# Nanobody variants against a Burkholderia DUF7716 domain-containing protein

Target sequence, from the Burkholderia DUF7716 domain-containing protein: MLSTPATTASLKHILEHPGDFSGWLSLPPMPWTLDTDGAFIEDPDDPEADTPPTTAPHPDWRVTLNSTTIEDIVINAHDQVDEPSIAQLFDAFVYYVENDEFILL

Starting nanobody (VHH), numbered sequentially along the chain: QVQLVESGGGLVQPGGSLRLSCAASGFTFGDYSMIWVRQAPGKGPEWIAYIYRIGLEARDDSTKGRFTISRDNAKNTLYLQMTSLKPEDTALYYCARVDLSEGELDYRGPGTQVTVSS

Co-folded model of the target and the binder:
């Protein structure tokens, strides 16, 4: 397969099911909410690359985080609190995108 | 009842500064993201700055860093610090509360007028 179609989902769904996605999440311009839809993009020449793709599926969207990083954010939140709320997972995601660090919950 | 009441607008010369305030009541202020929006005559509303409930700011770069949003959750107050004001900043400025689940503005204040003129 020379390319894969982008997989789209809401931020809420992504944060609730972080292990179900692969590639790099592209989002429309901020601000974001739980209803914001994103698209996962894989580099068809190097689908396991650790560097972000250079193009987004829409010209004004930004590439944010790899799916494995998003999964790590969710795991980290669960390491900090027993049952993080979806709002806490959202806070952790936004914080990481902006600061390249895990949030302290 | 949710209420948002803006203040701090007025007439200012180009290059001047203003600090807008938005006093919130009737809800748990710290649980909500907040936004400043402006609307100039003959134009649609324009998002100025957004502050997440954790205090992280996001803004459209159209103001080129001249405007800073902040919040004081202990005082239930949202702020917009404006500097280097220009005539094109003349608008009605209002704050609004964001519904995180749907991304809609569910309550807004009546606004405070900012007029930049020599």
């Amino acid at each position: 397969m020379l390319s894969t179609p982008a997989t789209t989902a809401s931020l809420k769904h992504i944060l609730e099911h972080p292990g179900d996605f692969s590639g790099w999440l592209s989002l429309p311009p901020m601000p974001w909410t739980l209803d914001t839809d994103g698209a996962f993009i894989e580099d068809p020449d190097d689908p396991e690359a650790d560097t972000p793709p250079t193009t987004a599926p829409h010209p004004d969207w930004r590439v944010t985080l790899n799916s494995t990083t998003i999964e790590d954010i969710v795991i980290n939140a669960h390491d900090q609190v027993d049952e993080p709320s979806i709002a806490q997972l959202f806070d952790a995601f936004v914080y990481y995108v902006e600061n390249d660090e895990f949030i302290l919950l | 009842q949710v209420q948002l009441v803006e203040s701090g607008g007025g007439l200012v010369q180009p290059g001047g500064s203003l600090r807008l305030s938005c006093a919130a009541s009737g809800f748990t202020f710290g649980d909500y993201s907040m936004i400043w929006v402006r609307q100039a005559p003959g134009k649609g509303p324009e998002w100025i700055a957004y502050i997440y409930r954790i205090g992280l700011e996001a803004r459209d770069d159209s103001t080129k860093g001249r405007f800073t949003i902040s919040r004081d959750n202990a005082k239930n107050t949202l702020y917009l610090q404006m500097t280097s004001l220009k005539p094109e900043d003349t608008a009605l400025y209002y704050c609004a509360r964001v519904d995180l689940s749907e991304g809609e503005l569910d309550y807004r204040g009546p606004g405070t007028q900012v007029t930049v003129s020599s």

All structures and binding outcomes were computed predictions rather than measurements.

## The CDR2 salt bridge and the CDR3 loop

Computationally, the binder carrying R53K in CDR2 bound less favorably than the starting design. R53 had formed a salt bridge with D91 on a target helix, whereas the lysine variant could not be placed reliably. Because both side chains are positive, the result suggested that arginine's reach or its broad guanidinium group mattered.

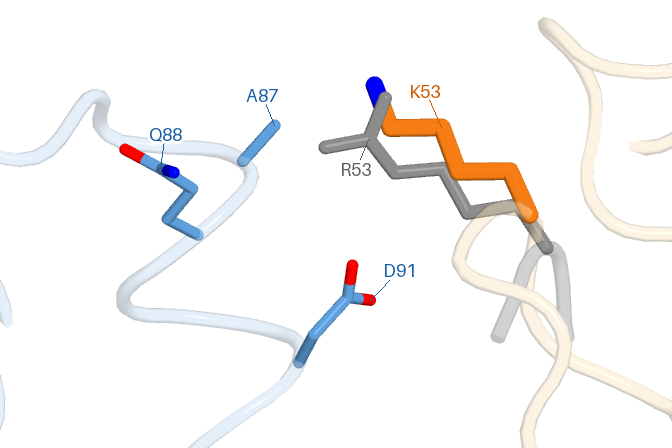
R53K near target A87, Q88 and D91, with the old side chain in gray, the new one in orange and target residues in blue. The close-ups each come from a single predicted structure, whose polar contacts are dashed; the text goes by what most predictions agree on, which may be fewer bonds.

Versus the starting design, the CDR3 variant L100W was predicted to be the weaker binder. L100 had rested against target T33, L34, A87 and F90, with a hydrogen bond between its backbone and that of L34. No dependable binding mode emerged with tryptophan, whose rings may have been too bulky for this space between loop and helix.

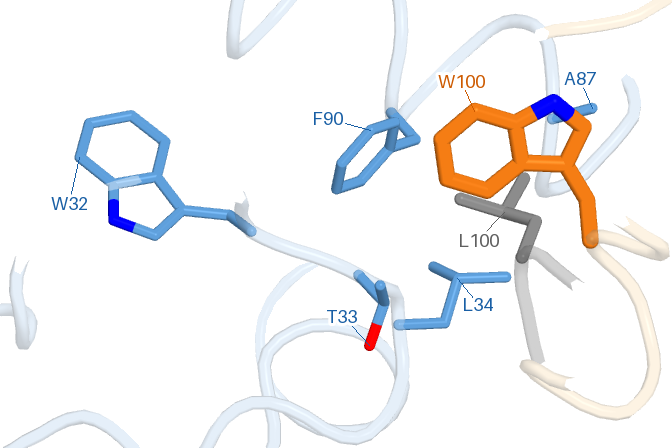
L100W with target W32, T33, L34, A87 and F90.

After S101R in CDR3, the binder showed a predicted loss in affinity relative to the starting design. The serine had only grazed target L34 and D35, and the arginine variant's placement was uncertain. A long, positive side chain may have been unwelcome near target K12.

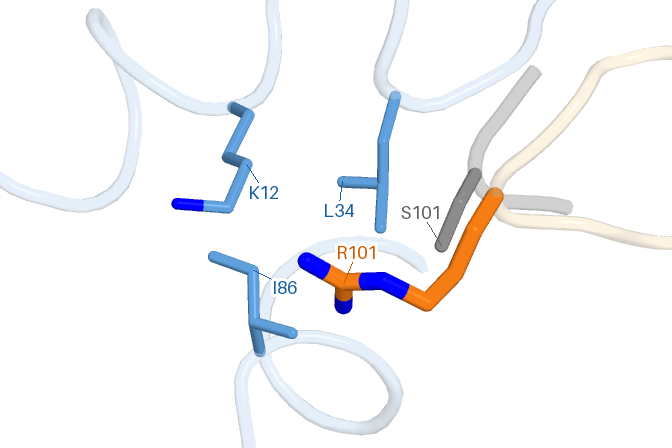
S101R beside target K12, L34 and I86.

The modeled complex bearing L100D was about as tight as the starting one, and the mutation was not kept. Aspartate lost leucine's packing and backbone hydrogen bond, retaining only a marginal contact with target L34. The contacts did not explain why this loss was tolerated.

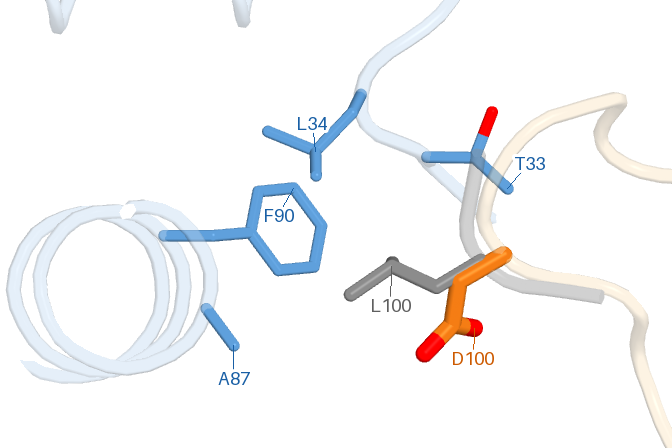
L100D among target T33, L34, A87 and F90.

For E102R in CDR3, predicted affinity improved over the start, and this variant became the working design. Glutamate had lightly contacted target T33 and D35, while arginine only brushed D35. No salt bridge appeared, but replacing a negative charge with a positive one near that aspartate plausibly relieved repulsion.

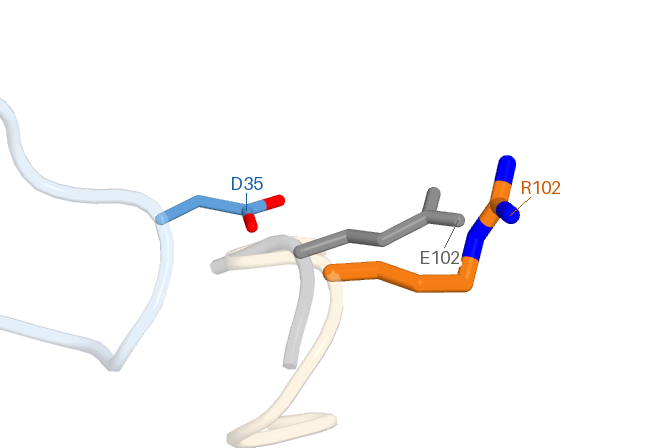
E102R next to target D35.

## The aromatic and aliphatic contacts

In the calculations, the binder carrying Y50V in CDR2 bound far less favorably than the working design. Y50 had lain against P31 in a target loop, and the valine variant yielded no trustworthy complex. Aromatic rings stack well on proline, and valine was probably too short to supply a comparable surface.

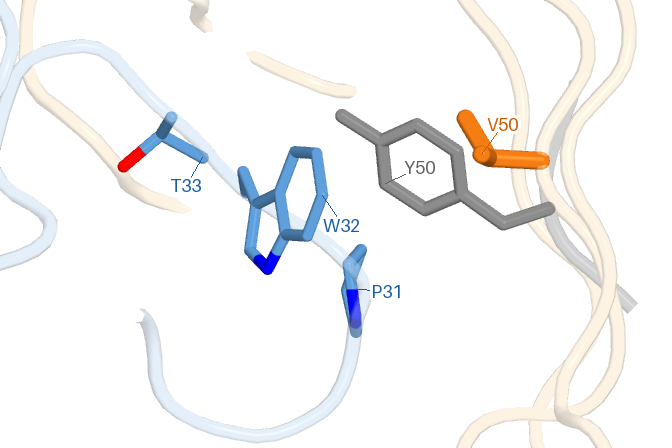
Y50V facing target P31, W32 and T33.

Against the working design, the CDR2 variant Y52F was expected to be a much weaker binder. Y52 had contacted target V94 and F90 while hydrogen bonding to the backbone of W32. The variant's geometry was unresolved, but phenylalanine lacks only the hydroxyl, which pointed to that hydrogen bond as an important anchor.

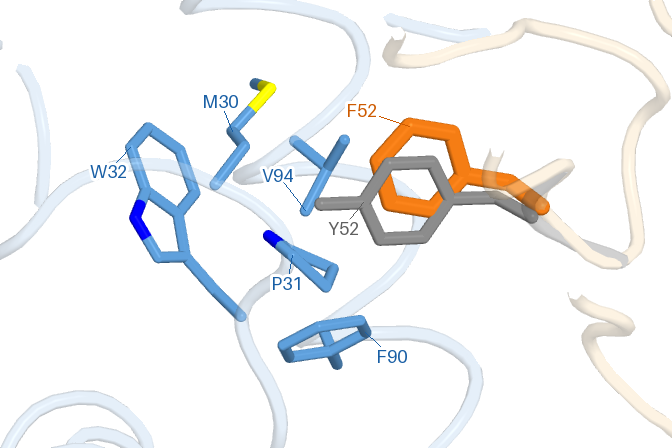
Y52F, overlaid on the earlier design's pose, with target M30, P31, W32, F90 and V94.

With L100K, the binder showed a large loss in computed affinity relative to the working design. Leucine's contacts with target T33, L34, A87 and F90 gave way to an uncertain arrangement. Since aspartate had been tolerated, polarity alone was an unlikely cause; lysine's length or positive charge may have been responsible.

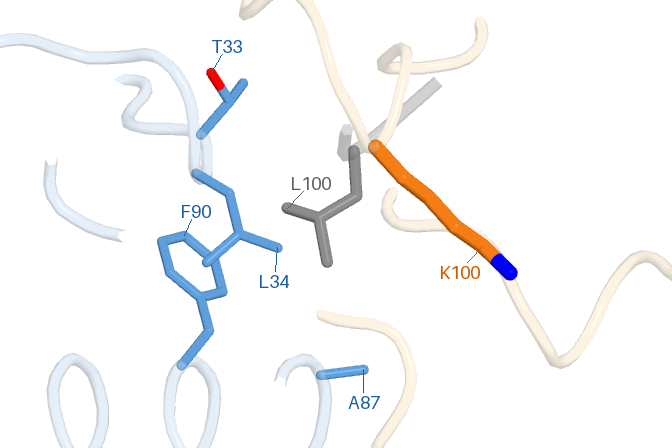
L100K alongside target T33, L34, A87 and F90.

The complex bearing L56D in CDR2 was predicted to be far looser than that of the working design. L56 had leaned on target V94 and E98, and the variant could not be positioned with confidence. Aspartate presumably removed a nonpolar partner for the valine while bringing a negative charge close to the glutamate.

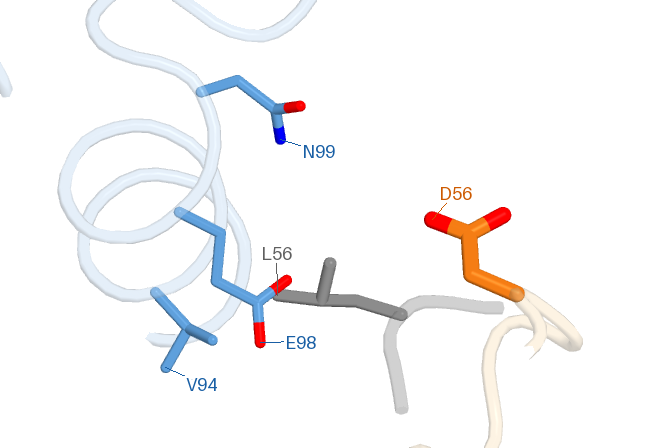
L56D near target V94, E98 and N99.

## CDR3 beside target L34

For S101E, computed affinity rose greatly over the working design, and the mutation was carried forward with E102R. Where serine had merely skimmed target L34 and D35, glutamate packed against L34 and formed a salt bridge with K12. Pairing with this lysine offered a likely explanation, consistent with the poorer result for arginine at the same position.

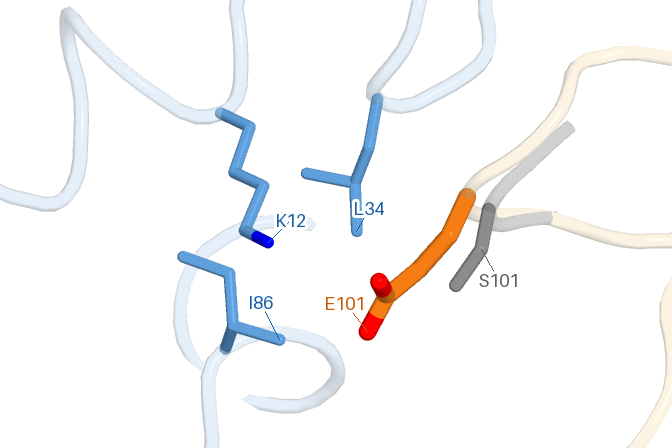
S101E with target K12, L34 and I86.

Computationally, the binder carrying L100I bound comparably to the working design, which kept its leucine. Isoleucine preserved the backbone hydrogen bond to target L34 and the packing against L34 and F90, but not against T33 and A87. Elsewhere, binder A58 gained contact with target P31. A nonpolar side chain of the same size appeared to be an adequate substitute.

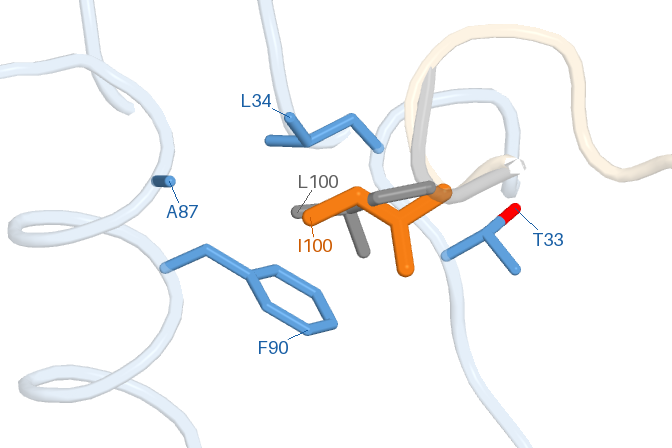
L100I beside target T33, L34, A87 and F90.

## CDR1 and CDR2 near target F90 and D91

Versus the working design, the R53Y variant was predicted to be by far the weaker binder. R53 had contacted target A87 and D91, forming a salt bridge with the latter, and no convincing placement was found with tyrosine. A neutral, rigid ring probably could not substitute for that charge pair.

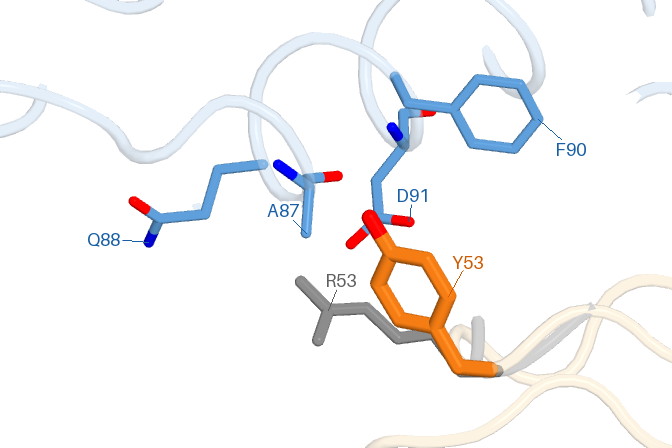
R53Y, superimposed on the earlier design's pose, with target A87, Q88, F90 and D91.

After S33D in CDR1, the binder showed a gain in predicted affinity, and the mutation joined the working design. Neither serine nor aspartate made a persistent contact with the target, although binder A58 gained packing against target P31. The effect may have been indirect, as the contacts did not establish its cause.

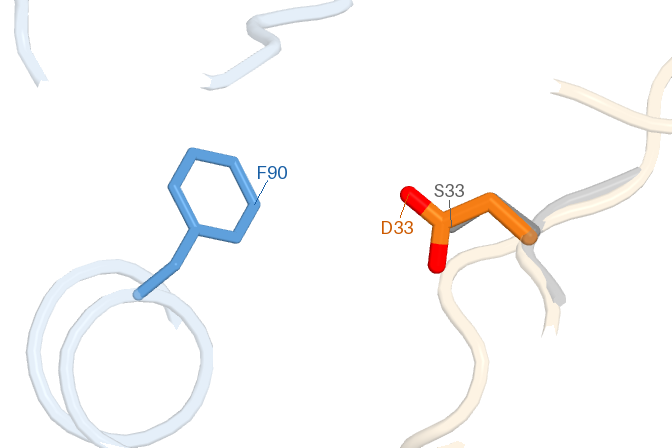
S33D shown with target F90.

The modeled complex bearing R53S was much looser than that of the working design. Arginine had both packed against target D91 and paired with its charge, whereas serine scarcely reached it. A short, uncharged side chain seemed unable to serve either function.

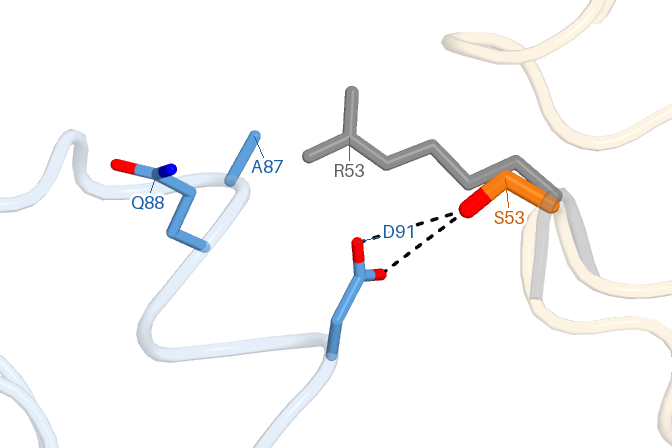
R53S facing target A87, Q88 and D91.

For R53K, now made in the working design, predicted affinity declined steeply. Lysine retained the packing and salt bridge with target D91, and binder I54 and E101 gained contacts with target V94 and I86, respectively. However, binder L100 lost its backbone hydrogen bond to target L34. Lysine may have satisfied D91 only in a shifted arrangement that suited CDR3 less well.

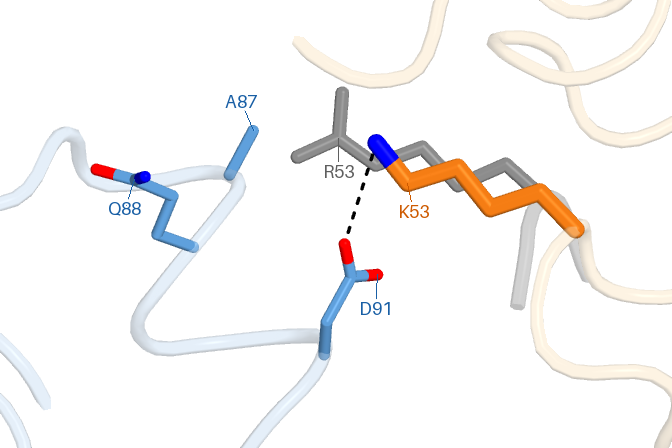
R53K alongside target A87, Q88 and D91.

## CDR3 along the target's T33–D35 loop

As modeled, the binder carrying G103N bound far less favorably than the working design. Glycine had made only glancing contact with target T33 and D35; asparagine packed against both and hydrogen bonded to T33. Meanwhile, target L34 lost its backbone hydrogen bond with binder L100 and its packing with binder E101. The added side chain may have displaced the loop, trading valuable contacts for lesser ones.

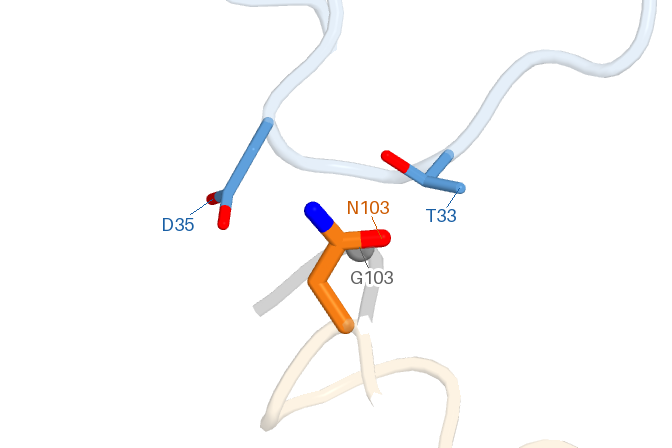
G103N near target T33 and D35.

Compared with the working design, the E101A variant was expected to be the weaker binder. Alanine gave up the salt bridge with target K12 and the packing against L34, leaving faint contacts with L34 and D35 like those of the original serine. This supported the inference that glutamate's charge and reach were useful here.

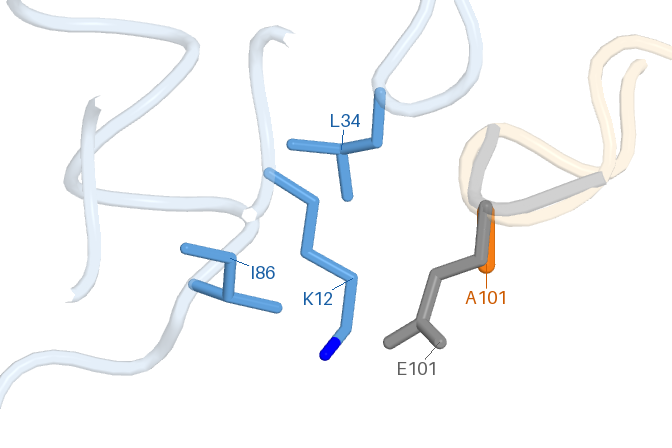
E101A next to target K12, L34 and I86.

After L100I, this time in the presence of S33D, the binder's computed affinity was on a par with the working design, and leucine was retained. Isoleucine reproduced the packing against target T33, L34, A87 and F90 and the backbone hydrogen bond to L34, in keeping with the similar outcome.

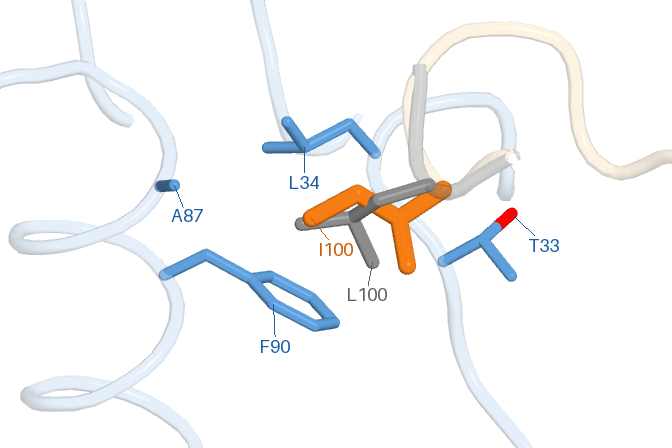
L100I among target T33, L34, A87 and F90.

## The complete interface

The best design combined S33D, S101E and E102R. It was predicted to bind far better than the starting nanobody, and its interface was modeled with confidence.

Final sequence: QVQLVESGGGLVQPGGSLRLSCAASGFTFGDYDMIWVRQAPGKGPEWIAYIYRIGLEARDDSTKGRFTISRDNAKNTLYLQMTSLKPEDTALYYCARVDLERGELDYRGPGTQVTVSS

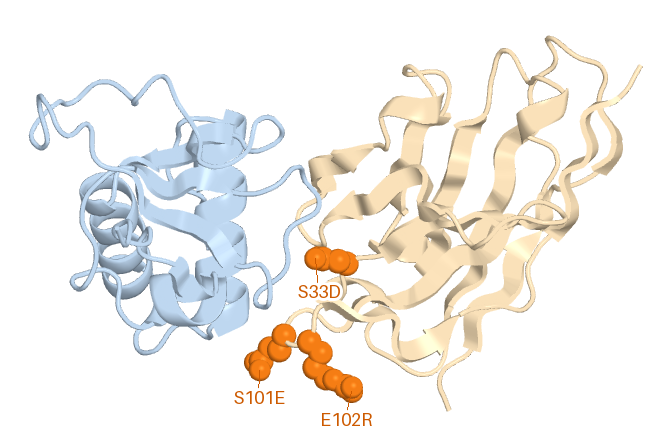
The final complex, with the target in pale blue, the binder in pale orange and the side chains changed by S33D, S101E and E102R as orange spheres.

In the binder's CDR2, the predictions favored tyrosine at 50 against target P31, tyrosine at 52 with its hydroxyl available to the target W32 backbone, and arginine at 53 paired with target D91, where even lysine fell short. Leucine was preferred to aspartate at 56, beside target E98. Binder W47, I54 and A58 supplied further packing but were not varied.

In CDR3, the predictions favored leucine or isoleucine at 100, backbone bonded to target L34, although aspartate was tolerated in the starting design. They also favored charges opposite to their neighbors on the target, with glutamate at 101 for K12 and arginine at 102 near D35. Aspartate at 33 in CDR1 helped without a steady contact. Besides the disfavored CDR2 replacements, the changes to avoid were tryptophan or lysine at 100, arginine or alanine at 101, and asparagine in place of G103, whose new contacts came with the loss of existing ones to target L34.